# Recognizing the strands and loops of a RimI-like acetylase

The target, a ribosomal protein S18 acetylase RimI-like enzyme from Actinomycetes, presents a site where nonpolar side chains lie among arginines, a glutamate and exposed backbone. A binder must cover the nonpolar surface while leaving each polar group either solvated or paired.

Target sequence: MSEIEIRVVRYDSLVAQQLVADALADLGRRYGGSGDETPVDVRDFESPSGAFLVAYLGGEPVGCGAWRSHGDDGETAELKRMYTAPAARGRGVARAVLGAVERSAREHGRKRLILECGDKQPEAIAMYESCGYVRIENFGYYRDSPDCLSYGRPL

Starting minibinder: DLEFILSSLRWIMLRGNISEKTIERAYQLARDSNIKATLPFRDKETGEKYYLTFERRGNDVVVSLRKRR

Predicted structure:
């Protein structure tokens, strides 16, 4: 049984950009359009204000997730770019990535992690709820969308 | 103050199947930031649906119950 290895990588690396493209295409299939139109800057996902993480199985990149600073309180991180390749689903990859993102954000002084999720991602919703995330008032780019379900958790 | 909230919400936790940890997390989010935590639940005895909402007001966390639909 292959262990899941998590590595911090640059957002502009080839591995990160392929996974981001795959993540956006998957969201586009679920919701239509380009997937996620939330503005991001490459520097959003660089230490100390963020991180981008990639999960590997047997040397193969199979998933990712990231955090970036939210607002200006210095304590709130936003989860972005959670994705698991279809062939690797159901093998604990998403939970492993989420745990690594939480640890990275906590190590950088963040006290809570928040996220936007869509109602067409029932598997993600179930995972977040099982990991102790609670519903919160919508906050981000999709705050006025009826399809947006926002979650948060203390770190 | 969390102890008071847990004591006050014991019946909702039982009827809505809401764990103490979930209440603690919602409370902490509200207390430590301006994040409004909103827990949907269904009263298992009546079938009515509610939101239990945690929101910071000054130095207090205000907990409110609001019917859905």
């Amino acid at each position: 049984m292959s262990e899941i290895e998590i590595r911090v990588v640059r957002y502009d690396s080839l591995v990160a950009q392929q996974l981001v493209a795959d993540a956006l295409a998957d969201l586009g299939r679920r919701y239509g359009g380009s997937g996620d139109e939330t503005p991001v800057d490459v520097r959003d996902f660089e230490s100390p204000s963020g991180a981008f993480l990639v999960a590997y199985l047997g040397g193969e990149p199979v998933g990712c997730g990231a955090w970036r600073s939210h607002g200006d309180d210095g304590e709130t991180a936003e989860l972005k770019r959670m994705y698991t390749a279809p062939a690797a689903r159901g093998r604990g990859v998403a939970r492993a990535v989420l745990g690594a993102v939480e640890r990275s954000a906590r190590e950088h002084g963040r006290k809570r992690l928040i996220l936007e999720c869509g109602d067409k991602q029932p598997e993600a919703i179930a995972m977040y709820e099982s990991c102790g995330y609670v519903r919160i008032e919508n906050f981000g780019y999709y705050r006025d969308s009826p399809d947006c379900l926002s979650y948060g958790r203390p770190l | 103050d969390l102890e008071f909230i847990l004591s006050s919400l014991r019946w909702i936790m039982l009827r809505g199947n809401i764990s103490e940890k979930t209440i603690e997390r919602a409370y902490q989010l509200a207390r430590d930031s301006n994040i409004k935590a909103t827990l949907p639940f269904r009263d298992k005895e009546t079938g009515e649906k509610y939101y239990l909402t945690f929101e910071r007001r000054g130095n207090d966390v205000v907990v409110s119950l609001r019917k859905r639909r």

Structures and binding changes alike are computed rather than measured. The binder has 69 residues, and all residues cited from position 70 upward belong to the target.

Initially, the binder's second helix lays R25, Q28 and L29 against target P154, while L29, D32 and S33 meet R112. In the following loop and strand, I35 rests on R112 and I136, and K36 and T38 form main-chain hydrogen bonds with E137 and R135, respectively. Each mutant is made from, and compared with, the template: the best design so far.

## I35F

The I35F mutant shows far poorer predicted binding. Isoleucine contacts R112 and I136, but the phenylalanine version cannot be placed reliably on the target. The larger ring may not fit in this sequence context, and the template stands.

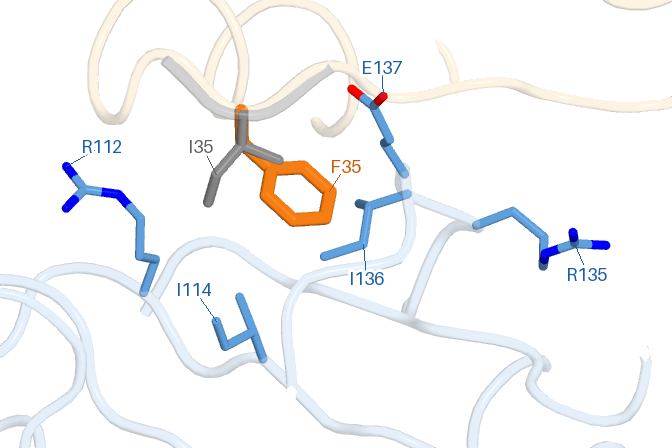
I35F overlaid on the template's pose near R112, I114 and I136, with the old side chain gray, the new one orange and target residues blue. In every panel, a dashed line is a polar contact in that particular model; a bond that most other predictions lack is treated as absent in the text.

## S33R

Carrying S33R, the binder is predicted to bind far worse than the template. Serine lies against R112, so arginine plausibly brings both crowding and charge repulsion. No dependable complex emerges, and the swap is dropped.

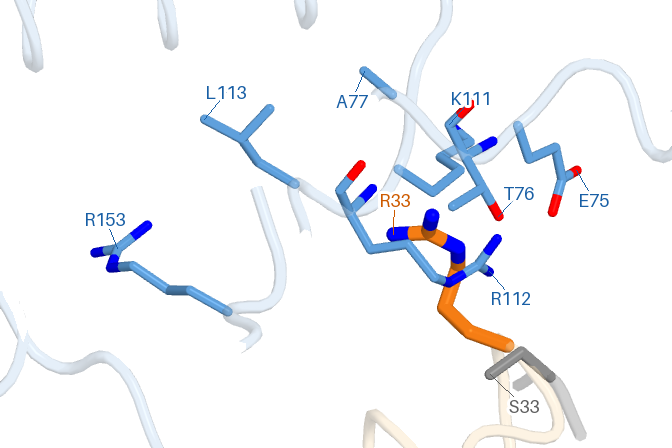
S33R overlaid on the template's pose near target T76, K111, R112 and R153.

## S33G

S33G likely favors complex formation, according to the model. Glycine only grazes R112, where serine presses against it. No contact is gained, so the benefit may come from relieved crowding or a more adaptable backbone. This mutant becomes the template.

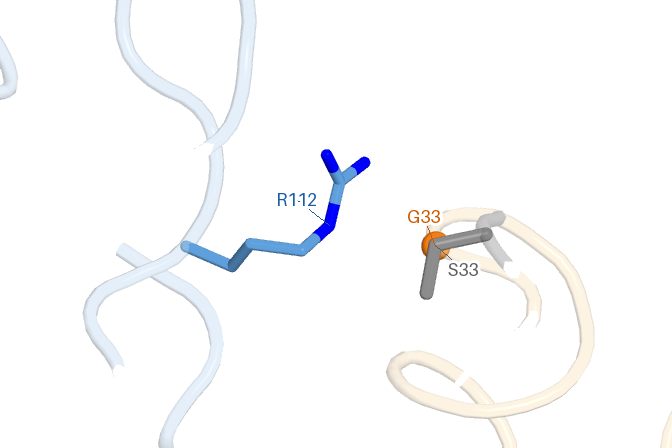
S33G beside target R112.

## D1Q+R25T+I35F+P40F

Relative to the template, this mutant is predicted to bind better. F35 keeps isoleucine's contacts with R112 and I136 and adds T76, I114 and F139, a largely nonpolar setting suited to an aromatic ring. T25 trades G132 for V134, keeps P154 and removes a positive charge near R153. F40 lies against R135, which proline only brushes, while position 1 has no lasting contact before or after. Elsewhere, L29 exchanges R112 for V134, and K36 gains another hydrogen bond to E137.

All four swaps enter the template, and none can be credited alone. Since I35F fares badly in the starting design, G33 or the accompanying swaps may help accommodate the ring.

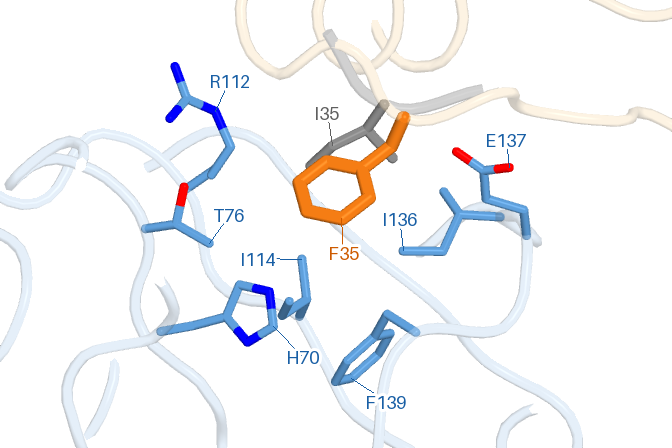
I35F among target T76, R112, I114, I136 and F139.

## Q28K+D32F+N34M+A37I

With these four swaps, the binder is expected to bind much less strongly. In the template, Q28 touches P154, D32 makes a backbone hydrogen bond to R112, N34 grazes E137, and A37 skims V134 through I136. A branched residue at 37 might crowd the neighboring backbone pairing, but the mutant's placement is too uncertain to tell. None is kept.

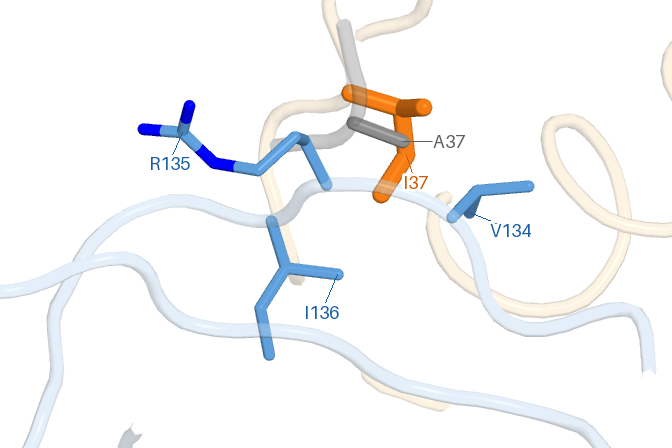
A37I beside target V134, R135 and I136.

## N17G

The N17G mutant shows essentially unchanged predicted binding. Neither residue at this loop position steadily engages the target, and N17 stays.

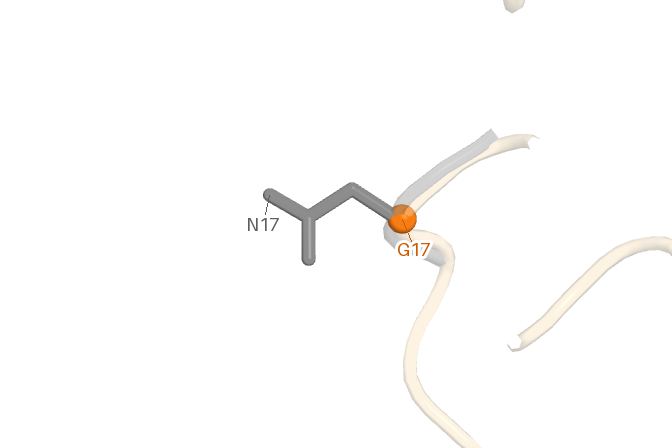
N17G, with no target residue close enough to draw.

## E55R

Carrying E55R, the binder is modelled to bind much like the template. The charge reversal falls on the second strand, with no lasting target contact either way. E55 remains.

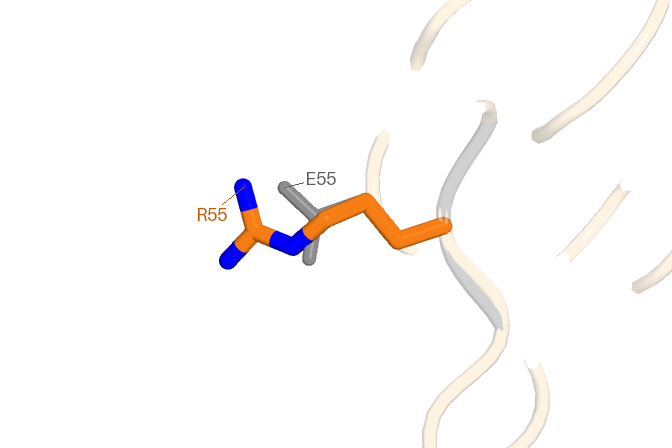
E55R, with no target residue in drawing range.

## D32E

D32E is predicted to leave complex formation largely unaffected. Both acids make the backbone hydrogen bond to R112, which apparently tolerates an extra methylene. The template keeps D32.

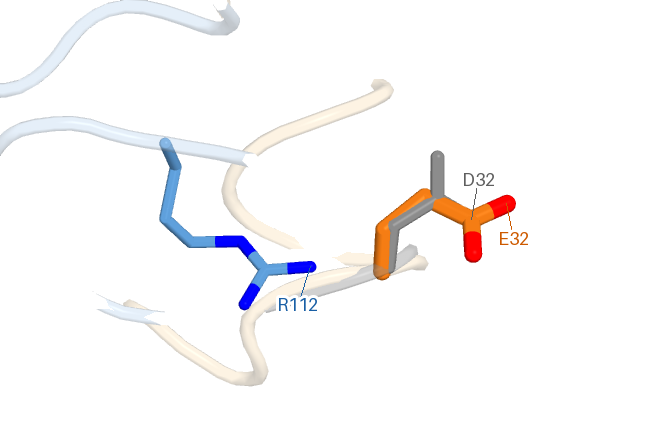
D32E beside target R112.

## A26I+Q28T+L29R+K36S

Relative to the template, this mutant is computed to bind far worse. L29 normally nestles among V134, I136, G152, R153 and P154, an unpromising place for a positive charge. However, the swaps also alter A26 near V134, Q28 on P154 and K36 on E137, and no trustworthy structure separates their effects. The template is unchanged.

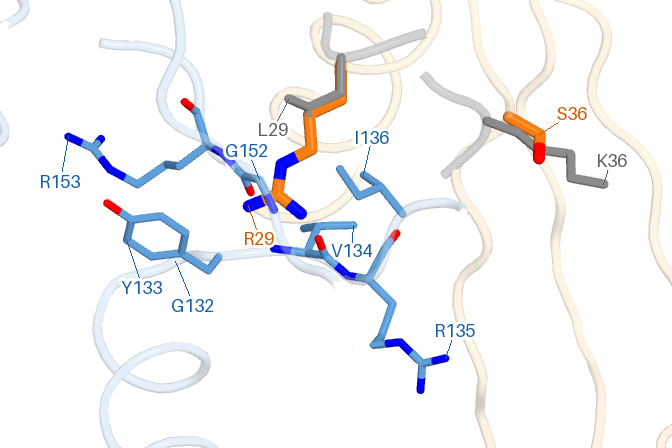
L29R+K36S overlaid on the template's pose near target V134, I136, G152 and R153.

## F35E

Given F35E, the binder is expected to hold the target much less strongly. The ring that spans T76, R112, I114, I136 and F139 gives way to a carboxylate, and the model finds no convincing arrangement. Lost nonpolar packing and the cost of desolvating an acid probably outweigh any attraction to R112. F35 stays.

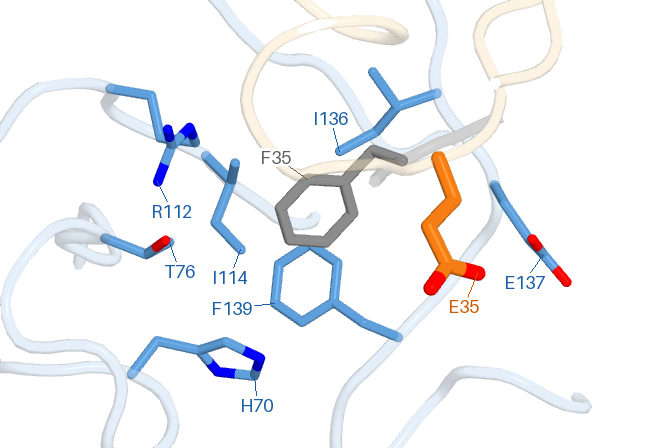
F35E among target T76, R112, I114, I136 and F139.

## A26G+G33V+F35L+F40E

This mutant shows far poorer computed binding. L35 reaches only E137 and F139, giving up most of the ring's partners, and E40 loses R135 despite their opposite charges. V33 presses on R112, while G26, like alanine, merely brushes V134. D32 trades its backbone hydrogen bond for packing and a salt bridge with R112, L29 loses P154, and K36 no longer leans on E137. The new ion pair apparently cannot repay these losses, and the swaps are discarded.

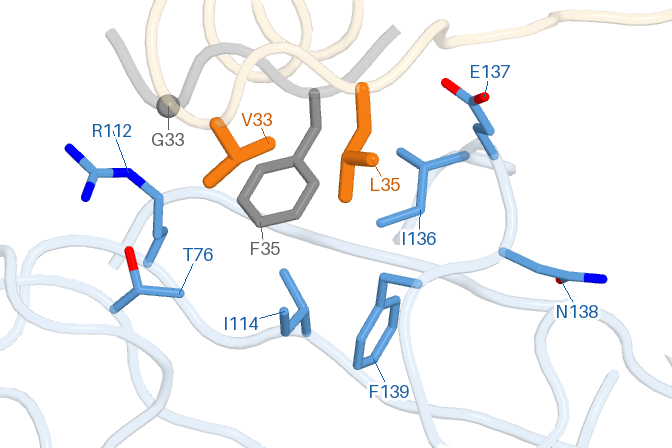
G33V+F35L near target R112, I114, I136, E137 and F139.

## A26I+Q28K+L29I+F35M

Carrying these swaps, the binder is predicted to bind far worse than the template. Both broadly contacting residues, L29 and F35, change along with A26 near V134 and Q28 on P154. Isoleucine and methionine preserve nonpolar character, so shape may matter too, although without a reliable complex the cause stays unresolved. The template stands.

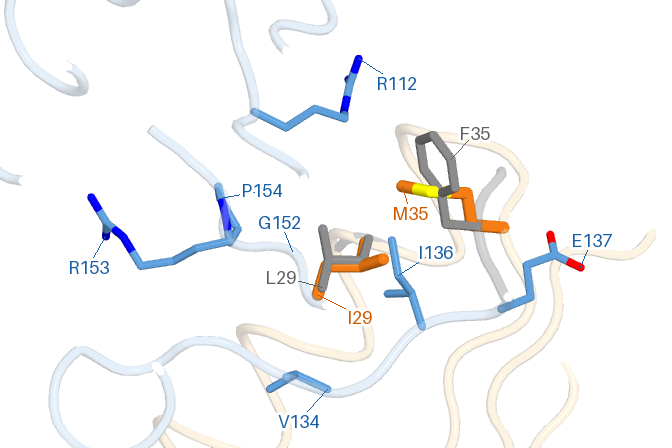
L29I+F35M overlaid on the template's pose near target R112, V134, I136 and P154.

## T25F+L29E+G33E+F35Q

In the model, this combination strongly disfavors complex formation. The binder shifts: F25 takes over much of leucine's former surface, E29 forms a salt bridge with R112 and touches I136, A26 meets V134, and K21 reaches P154 and the L155 backbone. Meanwhile, E33 has no steady partner, Q35 only skims E137, and Q28 leaves P154. The D32 hydrogen bond to R112 and the K36 main-chain pairing with E137 both disappear. The new contacts seem poor compensation for these bonds and the ring's packing, and nothing is carried forward.

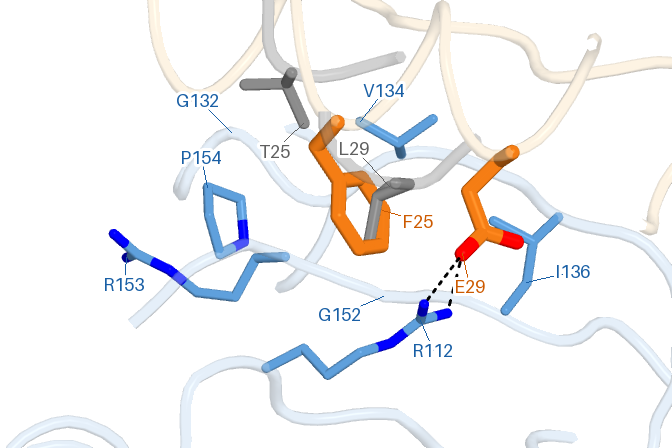
T25F+L29E near target R112, V134, I136, R153 and P154.

## T25Q+Q28M+G33E+K36L

Relative to the template, this mutant is expected to bind far worse. It alters two residues on P154 and one on E137, and restores a side chain at 33, near R112. Crowding there would fit the earlier results, but no dependable structure confirms it. The template is retained.

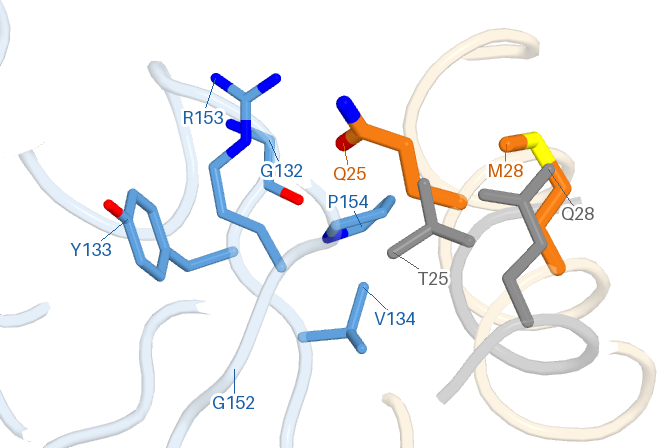
T25Q+Q28M near target V134, G152, R153 and P154.

## K21S

With K21S, the binder is predicted to bind about as strongly. Neither lysine nor serine at this helix position makes a persistent target contact, and K21 is kept.

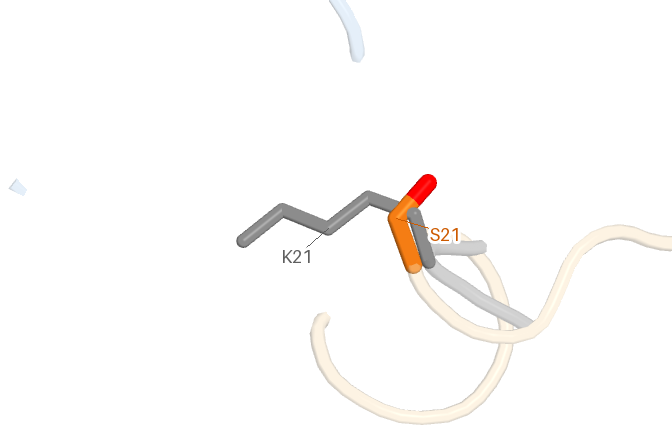
K21S, with no target residue near enough to show.

## T25M+L29D+T38Q+L39I

This mutant shows far poorer modelled binding. In the template, T25, L29 and L39 all touch V134, and T38 pairs with the R135 backbone. Burying aspartate in leucine's place is a plausible penalty, though the binder's position is uncertain and any of the swaps could contribute. All are dropped.

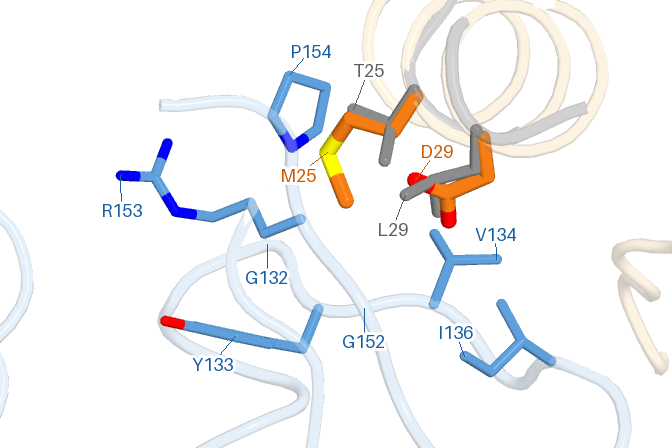
T25M+L29D overlaid on the template's pose near target V134, I136, R153 and P154.

## R42K

Carrying R42K, the binder is expected to bind much like the template. The swap preserves charge at a first-strand position with no steady target contact, and R42 stays.

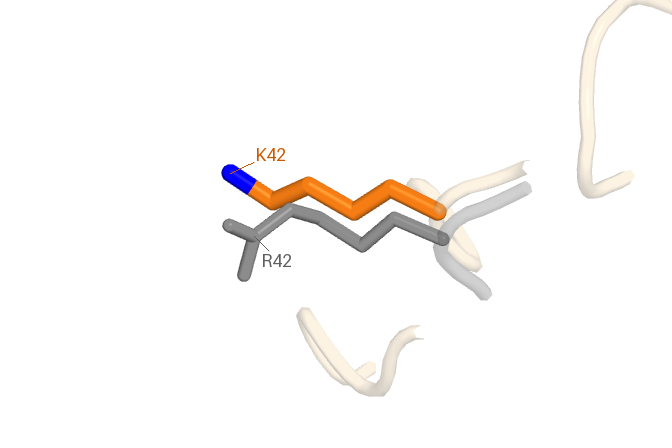
R42K, with no target residue close enough to appear.

## The design with D1Q+R25T+S33G+I35F+P40F

The best design carries these five swaps. Its interface is confidently modelled, and its predicted binding is far better than that of the starting design.

Final sequence: QLEFILSSLRWIMLRGNISEKTIETAYQLARDGNFKATLFFRDKETGEKYYLTFERRGNDVVVSLRKRR

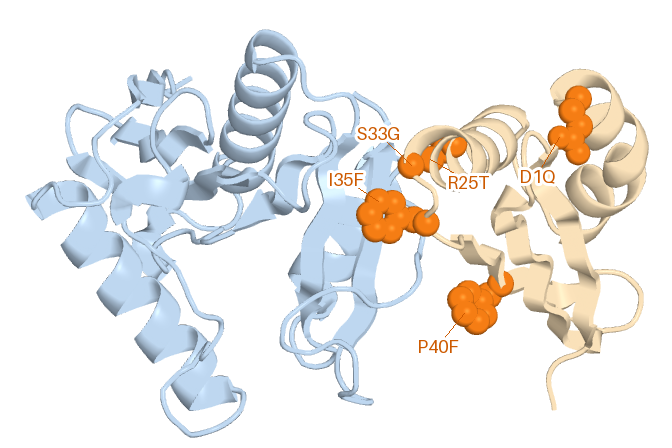
The final complex, with the target pale blue, the binder pale orange and side chains that differ from the start as orange spheres.

## What this target wants

The predictions favor two nonpolar anchors on the binder: leucine at 29, against target V134, I136 and G152 through P154, and phenylalanine at 35, against T76, R112, I114, I136 and F139. The ring depends on context, succeeding alongside glycine at 33, a small neutral threonine at 25 and phenylalanine at 40. Of these, only G33 shows a benefit in isolation.

Backbone hydrogen bonds at binder positions 32, 36 and 38 complete the favored interface, with Q28 and L39 adding packing. Either acid serves at 32, and the swaps at 17, 21, 42 and 55 make little difference.

The predictions argue against arginine at 33 and an acid at 35. Less directly, through combined swaps, they also disfavor other bulky residues at 33, charge at 29, and salt bridges gained at the expense of nonpolar packing and backbone hydrogen bonds.